# Side-chain replacements in a nanobody directed at a TNase-like protein

The target was a TNase-like domain-containing protein from Bacillaceae, possibly a single domain of it. Its site consisted mainly of strands rich in aromatic and aliphatic side chains, together with an adjoining loop. All structures and binding effects described here were computed, and none has been tested experimentally.

Target sequence: MQPYFYNAECIGVTDGDTCTVKIDVGFGFSTIQKLRFLGVNTPERHVEGYEEATQFTEDKILNKEIIINTHKKDAFGRWLADIYYKEDDAYRSLNEDLLTNELAVVYK

Starting nanobody (VHH): QVQLQESGGGLVQAGGSLRLSCAASGGVSSIIAMAWFRQAPGKAREFAAGIAVPFGTTDYEDSVKGRFTISRDNAKNTMYLQMNSLKPEDTAVYYCAAKVIYVRGGRIDIDYNYYWGKGTQVTVSS

The predicted pose of the binder on its target:
Amino acid sequence: MQPYFYNAECIGVTDGDTCTVKIDVGFGFSTIQKLRFLGVNTPERHVEGYEEATQFTEDKILNKEIIINTHKKDAFGRWLADIYYKEDDAYRSLNEDLLTNELAVVYK
Amino acid sequence: QVQLQESGGGLVQAGGSLRLSCAASGGVSSIIAMAWFRQAPGKAREFAAGIAVPFGTTDYEDSVKGRFTISRDNAKNTMYLQMNSLKPEDTAVYYCAAKVIYVRGGRIDIDYNYYWGKGTQVTVSS
């Protein structure tokens, strides 16, 4: 599996497990991509927990620099990704934190 | 160790076309972007075109937009630059470049290097 790690800025959050990022690919240019967080599922709109999961993701990554590891494109045109955000001078997995805070369930 | 080999340069009349190739070998699975830079006589090396891996997003210097097309064959690890409607001002040494990422173990620790080819001469006569 190719290691596709990038520095990126989260420029929008759709819900707890989906965001839009601006990815710095080097050489002075970037690409905008929609990400689906790998291995997790947060509640859909109109389901209990939707707002809490969305707010958690927004609080951690919206308008911030993050590190992403992209895998493959899904059937909806989103890139499956692991999301790493910086907190207290260390990187944390947002995918994992959503699970440990009971804001998401494991998604196959 | 990524190694880059350009080919396809040469002499062409204004209005003509050339196709440059850049073959990558070595640690090619870690390439996250590739680009063409060019250096005209007496000028600094400058960006001409780039392509993101795997996203396929491309970018071009304004003076080559519409005339140059960058592409990549992932299976062959080869990048191409199709240059059409060539002008004498396009005369330069064209360099292939790749951005390669390293991820160190245990914690997220991203490091990267840029690799460069030796260049290929393109000369466009009037």

Residues are numbered sequentially along each chain rather than by an antibody scheme. Each mutant was made from, and compared with, the best design so far, termed the parent.

## Ile32Met, Ala98Ser and Ile101Thr

With these replacements, the binder was predicted to bind more readily, and it became the parent. In CDR3, Thr101 exchanged a nonpolar contact with target Phe5 for a hydrogen bond to its backbone, while binder Tyr112 gained one to target Asn7. Met32 in CDR1 reached target Val25 as well as Tyr6, and Ser98 remained peripheral. Their individual contributions were not separable.

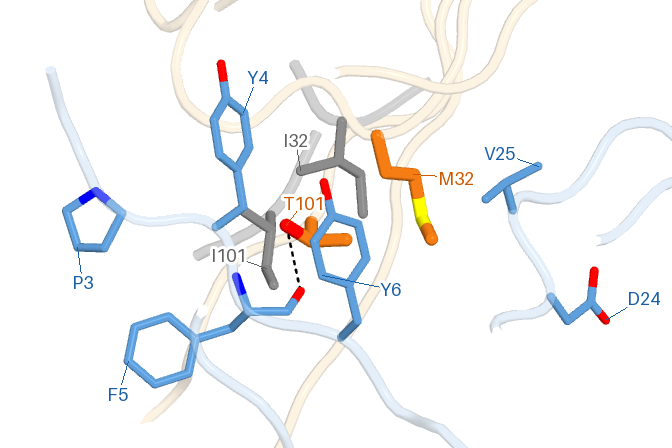
Ile32Met and Ile101Thr near target Phe5, Tyr6 and Val25, with old side chains gray, new ones orange and target residues blue. Only one of the repeated predictions is pictured each time, with dashes for its possible hydrogen bonds; the description keeps to bonds found in a majority of the models.

## Ala33Gly, Ile51Asn and Tyr112Arg

This mutant was predicted to underperform the parent by a wide margin. Gly33 in CDR1 lacked the methyl group that had rested against target Val25 and Phe27, and Arg112 lost the hydrogen bond to target Asn7. Either loss could have mattered. Position 51 only grazed target Phe29 throughout.

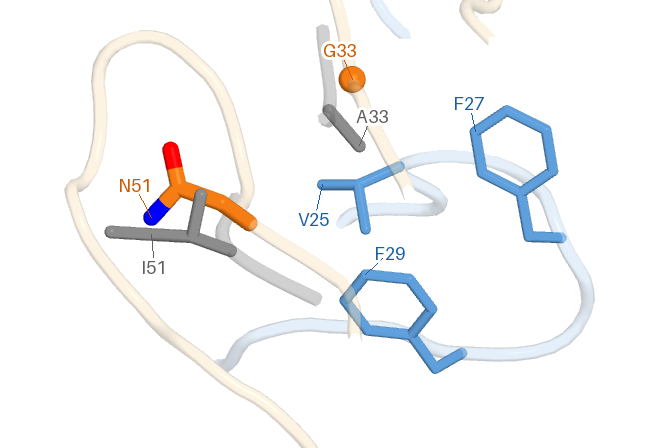
Ala33Gly and Ile51Asn beside target Val25, Phe27 and Phe29.

## Ala33Arg

The Ala33Arg mutant lost much of its predicted affinity. Arginine extended to target Gly26 and Phe29 and hydrogen-bonded to the Gly26 backbone, but binder Phe47 and Lys99 lost their hold on target Phe27. A long, charged side chain probably disrupted the fit around that ring.

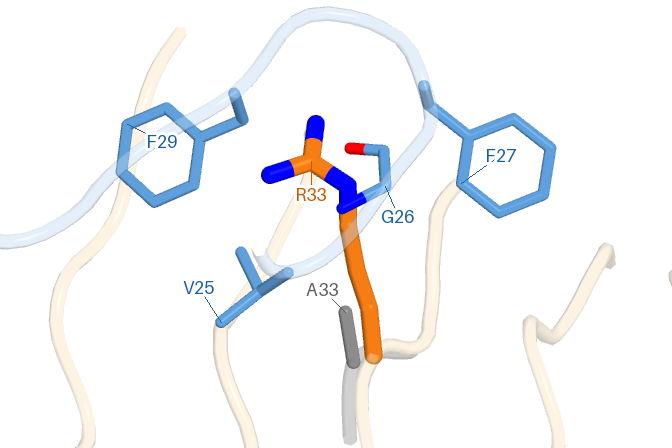
Ala33Arg with target Val25, Gly26, Phe27 and Phe29.

## Ser29Leu, Ala52Gly and Arg107Ser

With these replacements in place, the modelled binder appeared to underperform the parent. Leu29 loosened a contact with target Gln2, and Gly52 in CDR2 gave up close contact with target Val25. Ser107 removed a positive charge near target Lys86, but any relief from repulsion was apparently outweighed.

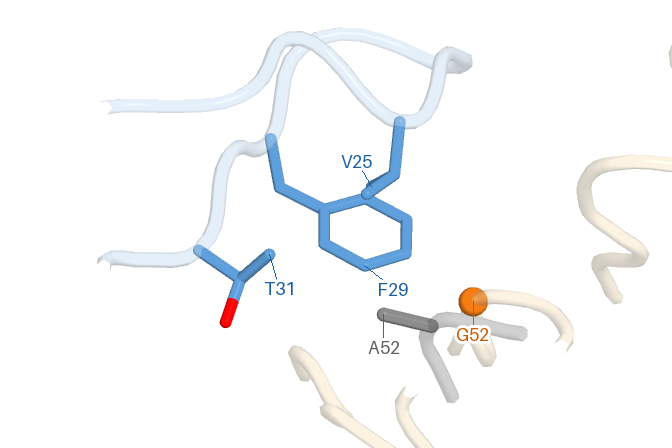
Ala52Gly near target Val25, Phe29 and Thr31.

## Ala35Gly, Pro54Ala and Tyr112Ile

Here the computed association was about as strong as in the parent. Gly35 and Ile112 retained only marginal contact with target Phe27 and Asn7, respectively. Ala54 in CDR2 left target Trp79 but met Tyr6, forming a backbone hydrogen bond, and binder Met32 shifted toward target Tyr4 and Phe5. Gains may have balanced losses.

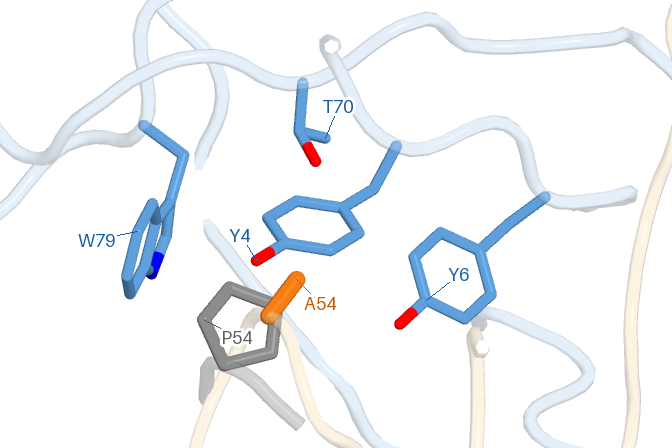
Pro54Ala among target Tyr4, Tyr6, Thr70 and Trp79.

## Val53Thr

Following Val53Thr, the target was expected to be bound about as well as by the parent. This CDR2 residue lost its nonpolar contact with target Tyr4, suggesting that the contact contributed little. Its backbone hydrogen bond to target Tyr6 persisted.

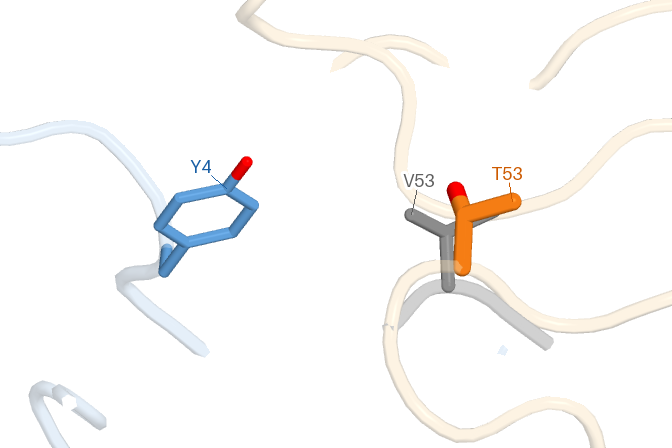
Val53Thr beside target Tyr4.

## Gly50Ser, Pro54Leu and Asp59Ser

Carrying these CDR2 replacements, the binder was predicted to bind much as before. Leu54 lay against target Tyr4 and Trp79, as proline had, Ser59 maintained contact with target Phe29, and Ser50 still only brushed it. Binder Phe47 moved from target Phe27 to Phe29.

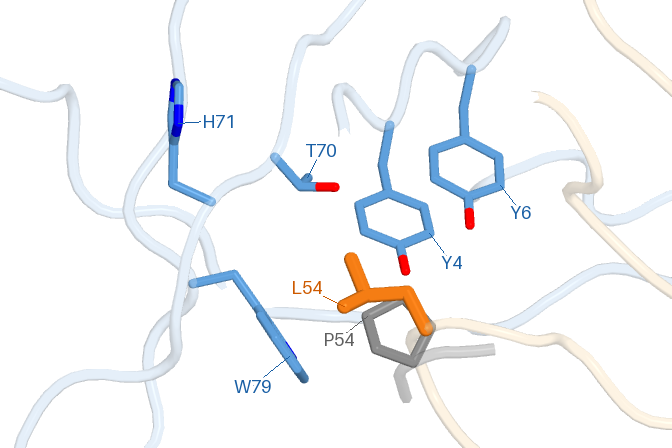
Pro54Leu with target Tyr4, Tyr6 and Trp79.

## Ala52Asn, Asp59Ser and Ile110Lys

This mutant fell far short of the parent in predicted binding, and no reliable complex emerged. In the parent, Ala52 adjoined target Val25, Asp59 met Phe29, and Ile110 in CDR3 covered Phe5, Tyr6, Asn7 and Ile67. Ser59 had been tolerated before, so polar or charged groups at the other, largely hydrophobic sites were the likelier cause.

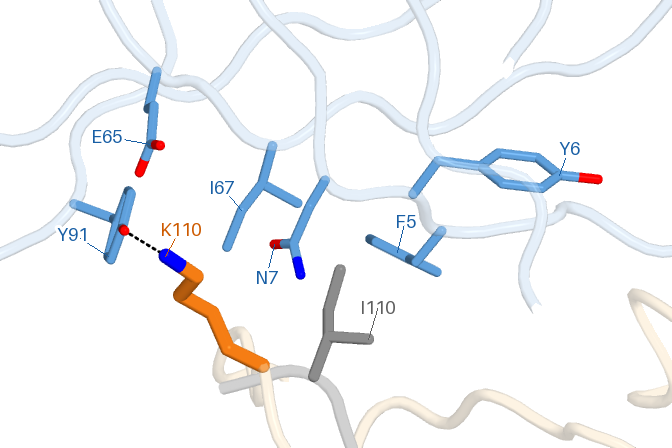
Ile110Lys near target Phe5, Tyr6, Asn7 and Ile67.

## Met32Ile, Ser98Ala and Asn113Tyr

This mutant roughly kept its predicted affinity. Ile32 touched target Tyr4 instead of Val25 while retaining Tyr6, Ala98 remained at the edge of target Phe27, and position 113 made no lasting contact. Restoring the original residues at 32 and 98 suggested that neither earlier replacement was essential.

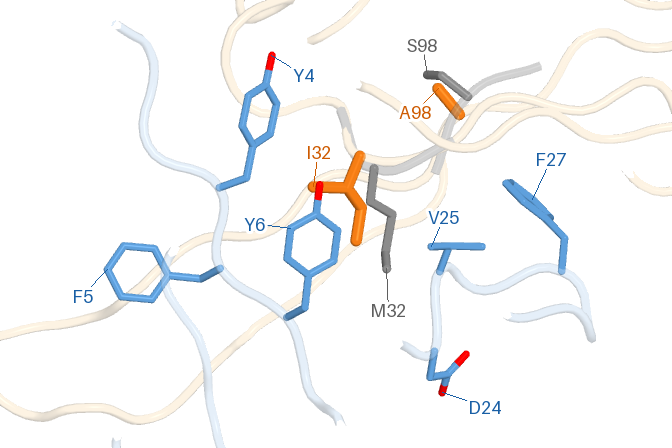
Met32Ile and Ser98Ala near target Tyr4, Tyr6, Val25 and Phe27.

## Val28Ile

With Val28Ile in place, the binder appeared in the model to match the parent. Neither side chain at this CDR1 position engaged the target persistently, consistent with an extra carbon making little difference.

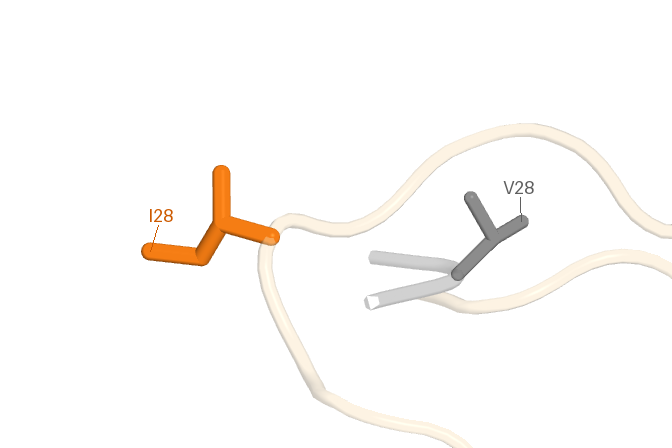
Val28Ile, with the old binder laid onto the new pose and no target residue near enough to draw.

## Ile31Tyr, Phe55His and Ile110Trp

In this mutant, the predicted association was far weaker than in the parent. Phe55 in CDR2 had nestled among target Tyr6, Ile23, Thr31, Gln33, Thr70 and Trp79, whereas the smaller, more polar histidine lost Ile23 and Thr70. Trp110 lost target Phe5, and Tyr31 remained marginal. Poorer filling of either hydrophobic site could have been responsible.

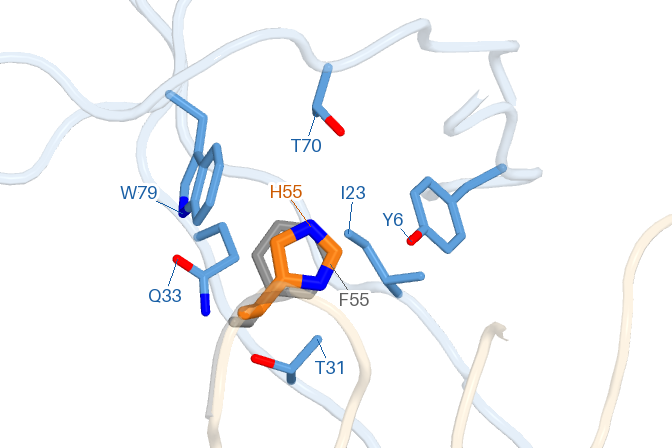
Phe55His among target Tyr6, Ile23, Thr31, Gln33, Thr70 and Trp79.

## Pro54Leu

Following Pro54Leu alone, the target was expected to be bound better, and this mutant became the parent. Leucine kept proline's partners, target Tyr4 and Trp79, while binder Met32 lost target Val25 and binder Val53 lost its backbone hydrogen bond. These contacts did not explain the gain, although leucine may have fitted the aromatic surface better. Gly50Ser and Asp59Ser had perhaps masked the benefit earlier.

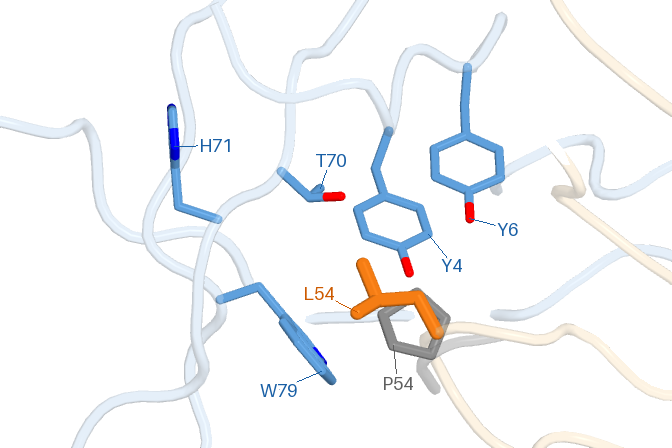
Pro54Leu beside target Tyr4 and Trp79.

## Lys99Leu

Bearing Lys99Leu, the binder was predicted to bind about as readily as before. This CDR3 residue kept target Phe27 but lost Gly26, and binder Tyr112 moved its hydrogen bond from target Asn7 to the Asp24 backbone. The lysine charge thus seemed dispensable.

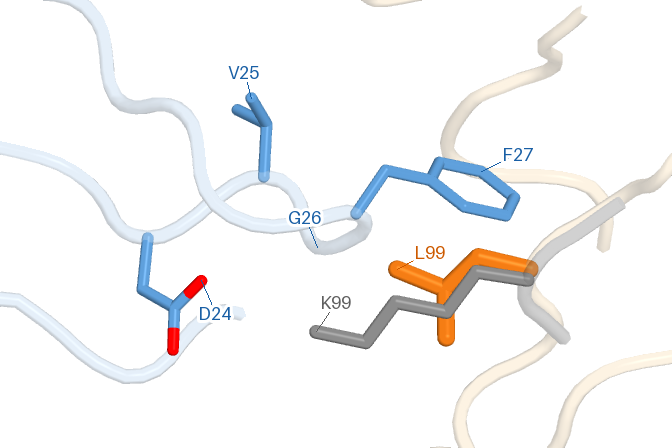
Lys99Leu near target Asp24, Gly26 and Phe27.

## Ala33Trp, Thr57Met and Tyr114His

This mutant was computed to underperform the parent severely and could not be placed on the target with confidence. Ala33 and Tyr114 had both contacted target Phe27, and Thr57 had hydrogen-bonded to target Thr31. Tryptophan may have crowded position 33, as arginine seemed to, but methionine also removed the bonding hydroxyl and histidine offered a smaller ring.

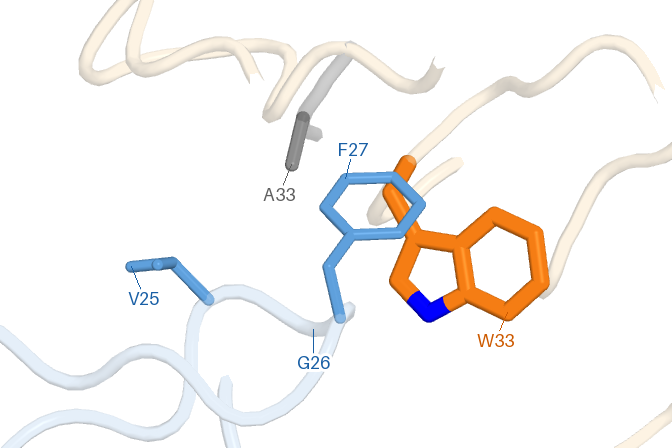
Ala33Trp with target Val25, Gly26 and Phe27.

## Ile51Thr, Leu54Tyr and Tyr114Thr

This mutant suffered a large loss of predicted affinity. Tyr54 abandoned target Tyr4 and only skimmed Trp79, perhaps being too bulky for the position. Thr114 still touched target Phe27, although binder Phe47 no longer did, and Thr51 remained peripheral. No single cause was isolated.

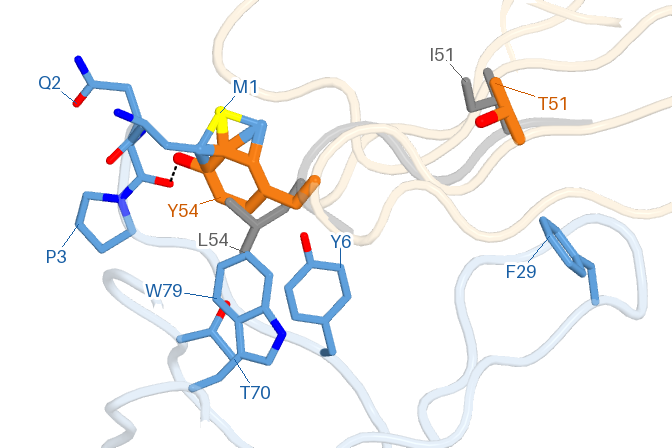
Leu54Tyr and Ile51Thr near target Tyr6, Phe29, Thr70 and Trp79.

## Met32Ile, Ala33Ser and Lys99Leu

With these replacements in place, the modelled binder appeared to outbind the parent, which it succeeded. Ser33 preserved contact with target Phe27 and added a hydrogen bond to the Val25 backbone, a plausible benefit of a small hydroxyl-bearing residue. Ile32 retained target Tyr4 and Tyr6, Leu99 retained Phe27, and binder Thr101 and Tyr112 bonded to the backbones of target Phe5 and Asp24. Lys99Leu alone had been neutral, but Ala33Ser was never tested separately.

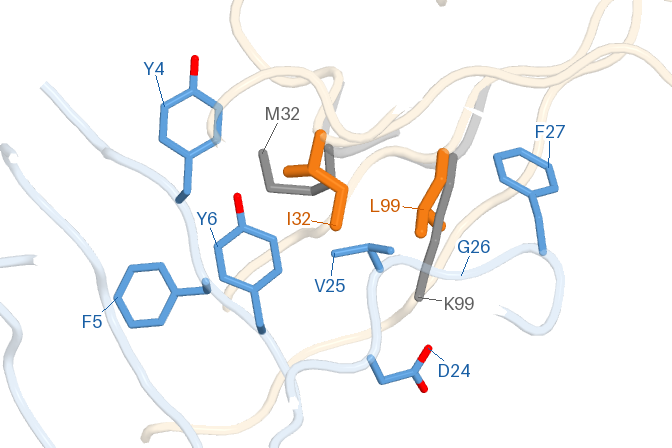
Met32Ile and Lys99Leu near target Tyr4, Tyr6, Gly26 and Phe27.

## Ser33Asp, Ile51Val and Ile110Leu

In this mutant, the computed association was weaker than in the parent. Asp33 lost the hydrogen bond to target Val25 and set a carboxylate against that residue and Phe27, a probable penalty. Leu110 kept its target contacts and added Ile67, while Val51 stayed marginal, although neither could be excluded as a cause.

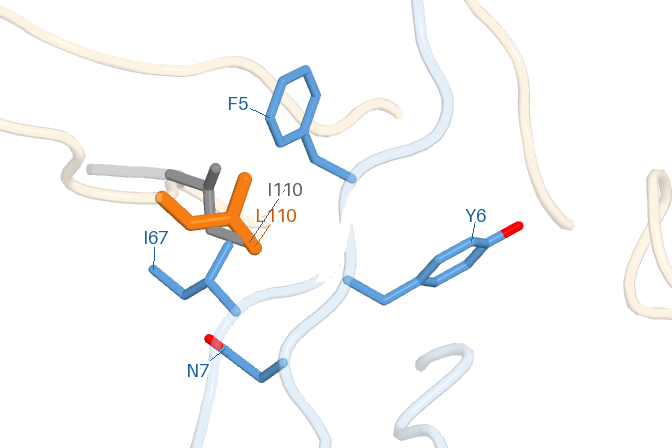
Ile110Leu against target Phe5, Tyr6, Asn7 and Ile67.

## The resulting design and the preferences of the target

The best design came from the Met32Ile, Ala33Ser and Lys99Leu mutant. It differed from the start by Ala33Ser, Pro54Leu, Ala98Ser, Lys99Leu and Ile101Thr, and was predicted to bind far better, with a confidently modelled interface.

Final sequence: QVQLQESGGGLVQAGGSLRLSCAASGGVSSIISMAWFRQAPGKAREFAAGIAVLFGTTDYEDSVKGRFTISRDNAKNTMYLQMNSLKPEDTAVYYCASLVTYVRGGRIDIDYNYYWGKGTQVTVSS

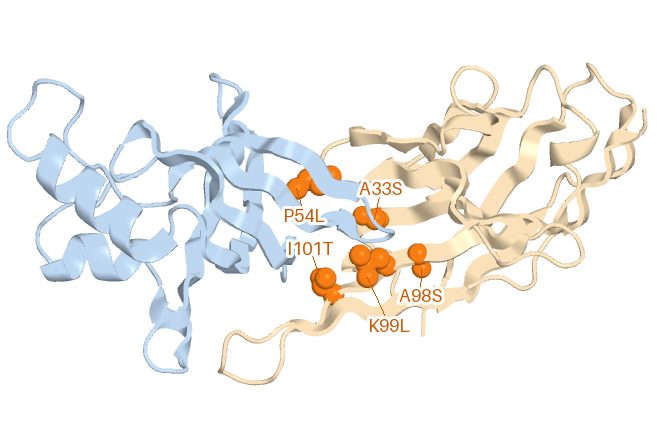
The final complex, with the target pale blue, the binder pale orange and side chains differing from the start as orange spheres.

The predictions favored a largely hydrophobic interface supplemented by hydrogen bonds to the target backbone. Target Phe27 was enclosed by binder Ser33, Ala35, Phe37, Phe47, Ala97, Leu99 and Tyr114. Binder position 33 suited a small, uncharged side chain, serine or alanine, whereas every mutant with glycine, arginine, tryptophan or aspartate there fared worse.

In CDR2, the models favored alanine at 52 against target Val25, leucine at 54 against Tyr4 and Trp79, phenylalanine at 55 beside Tyr6 and Ile23, and threonine at 57 bonded to Thr31. In CDR3, they favored threonine at 101 and tyrosine at 112 as backbone partners, with aliphatic residues at 103, 108 and 110 covering target Phe5, Ile67 and Tyr84. Binder positions 28, 53, 98 and 113 tolerated the changes tried.

Although most evidence came from combined replacements, the predictions argued against burying charge, enlarging residues in close-fitting sites and trimming side chains that cover hydrophobic surface, especially when an added contact displaced others around target Phe27.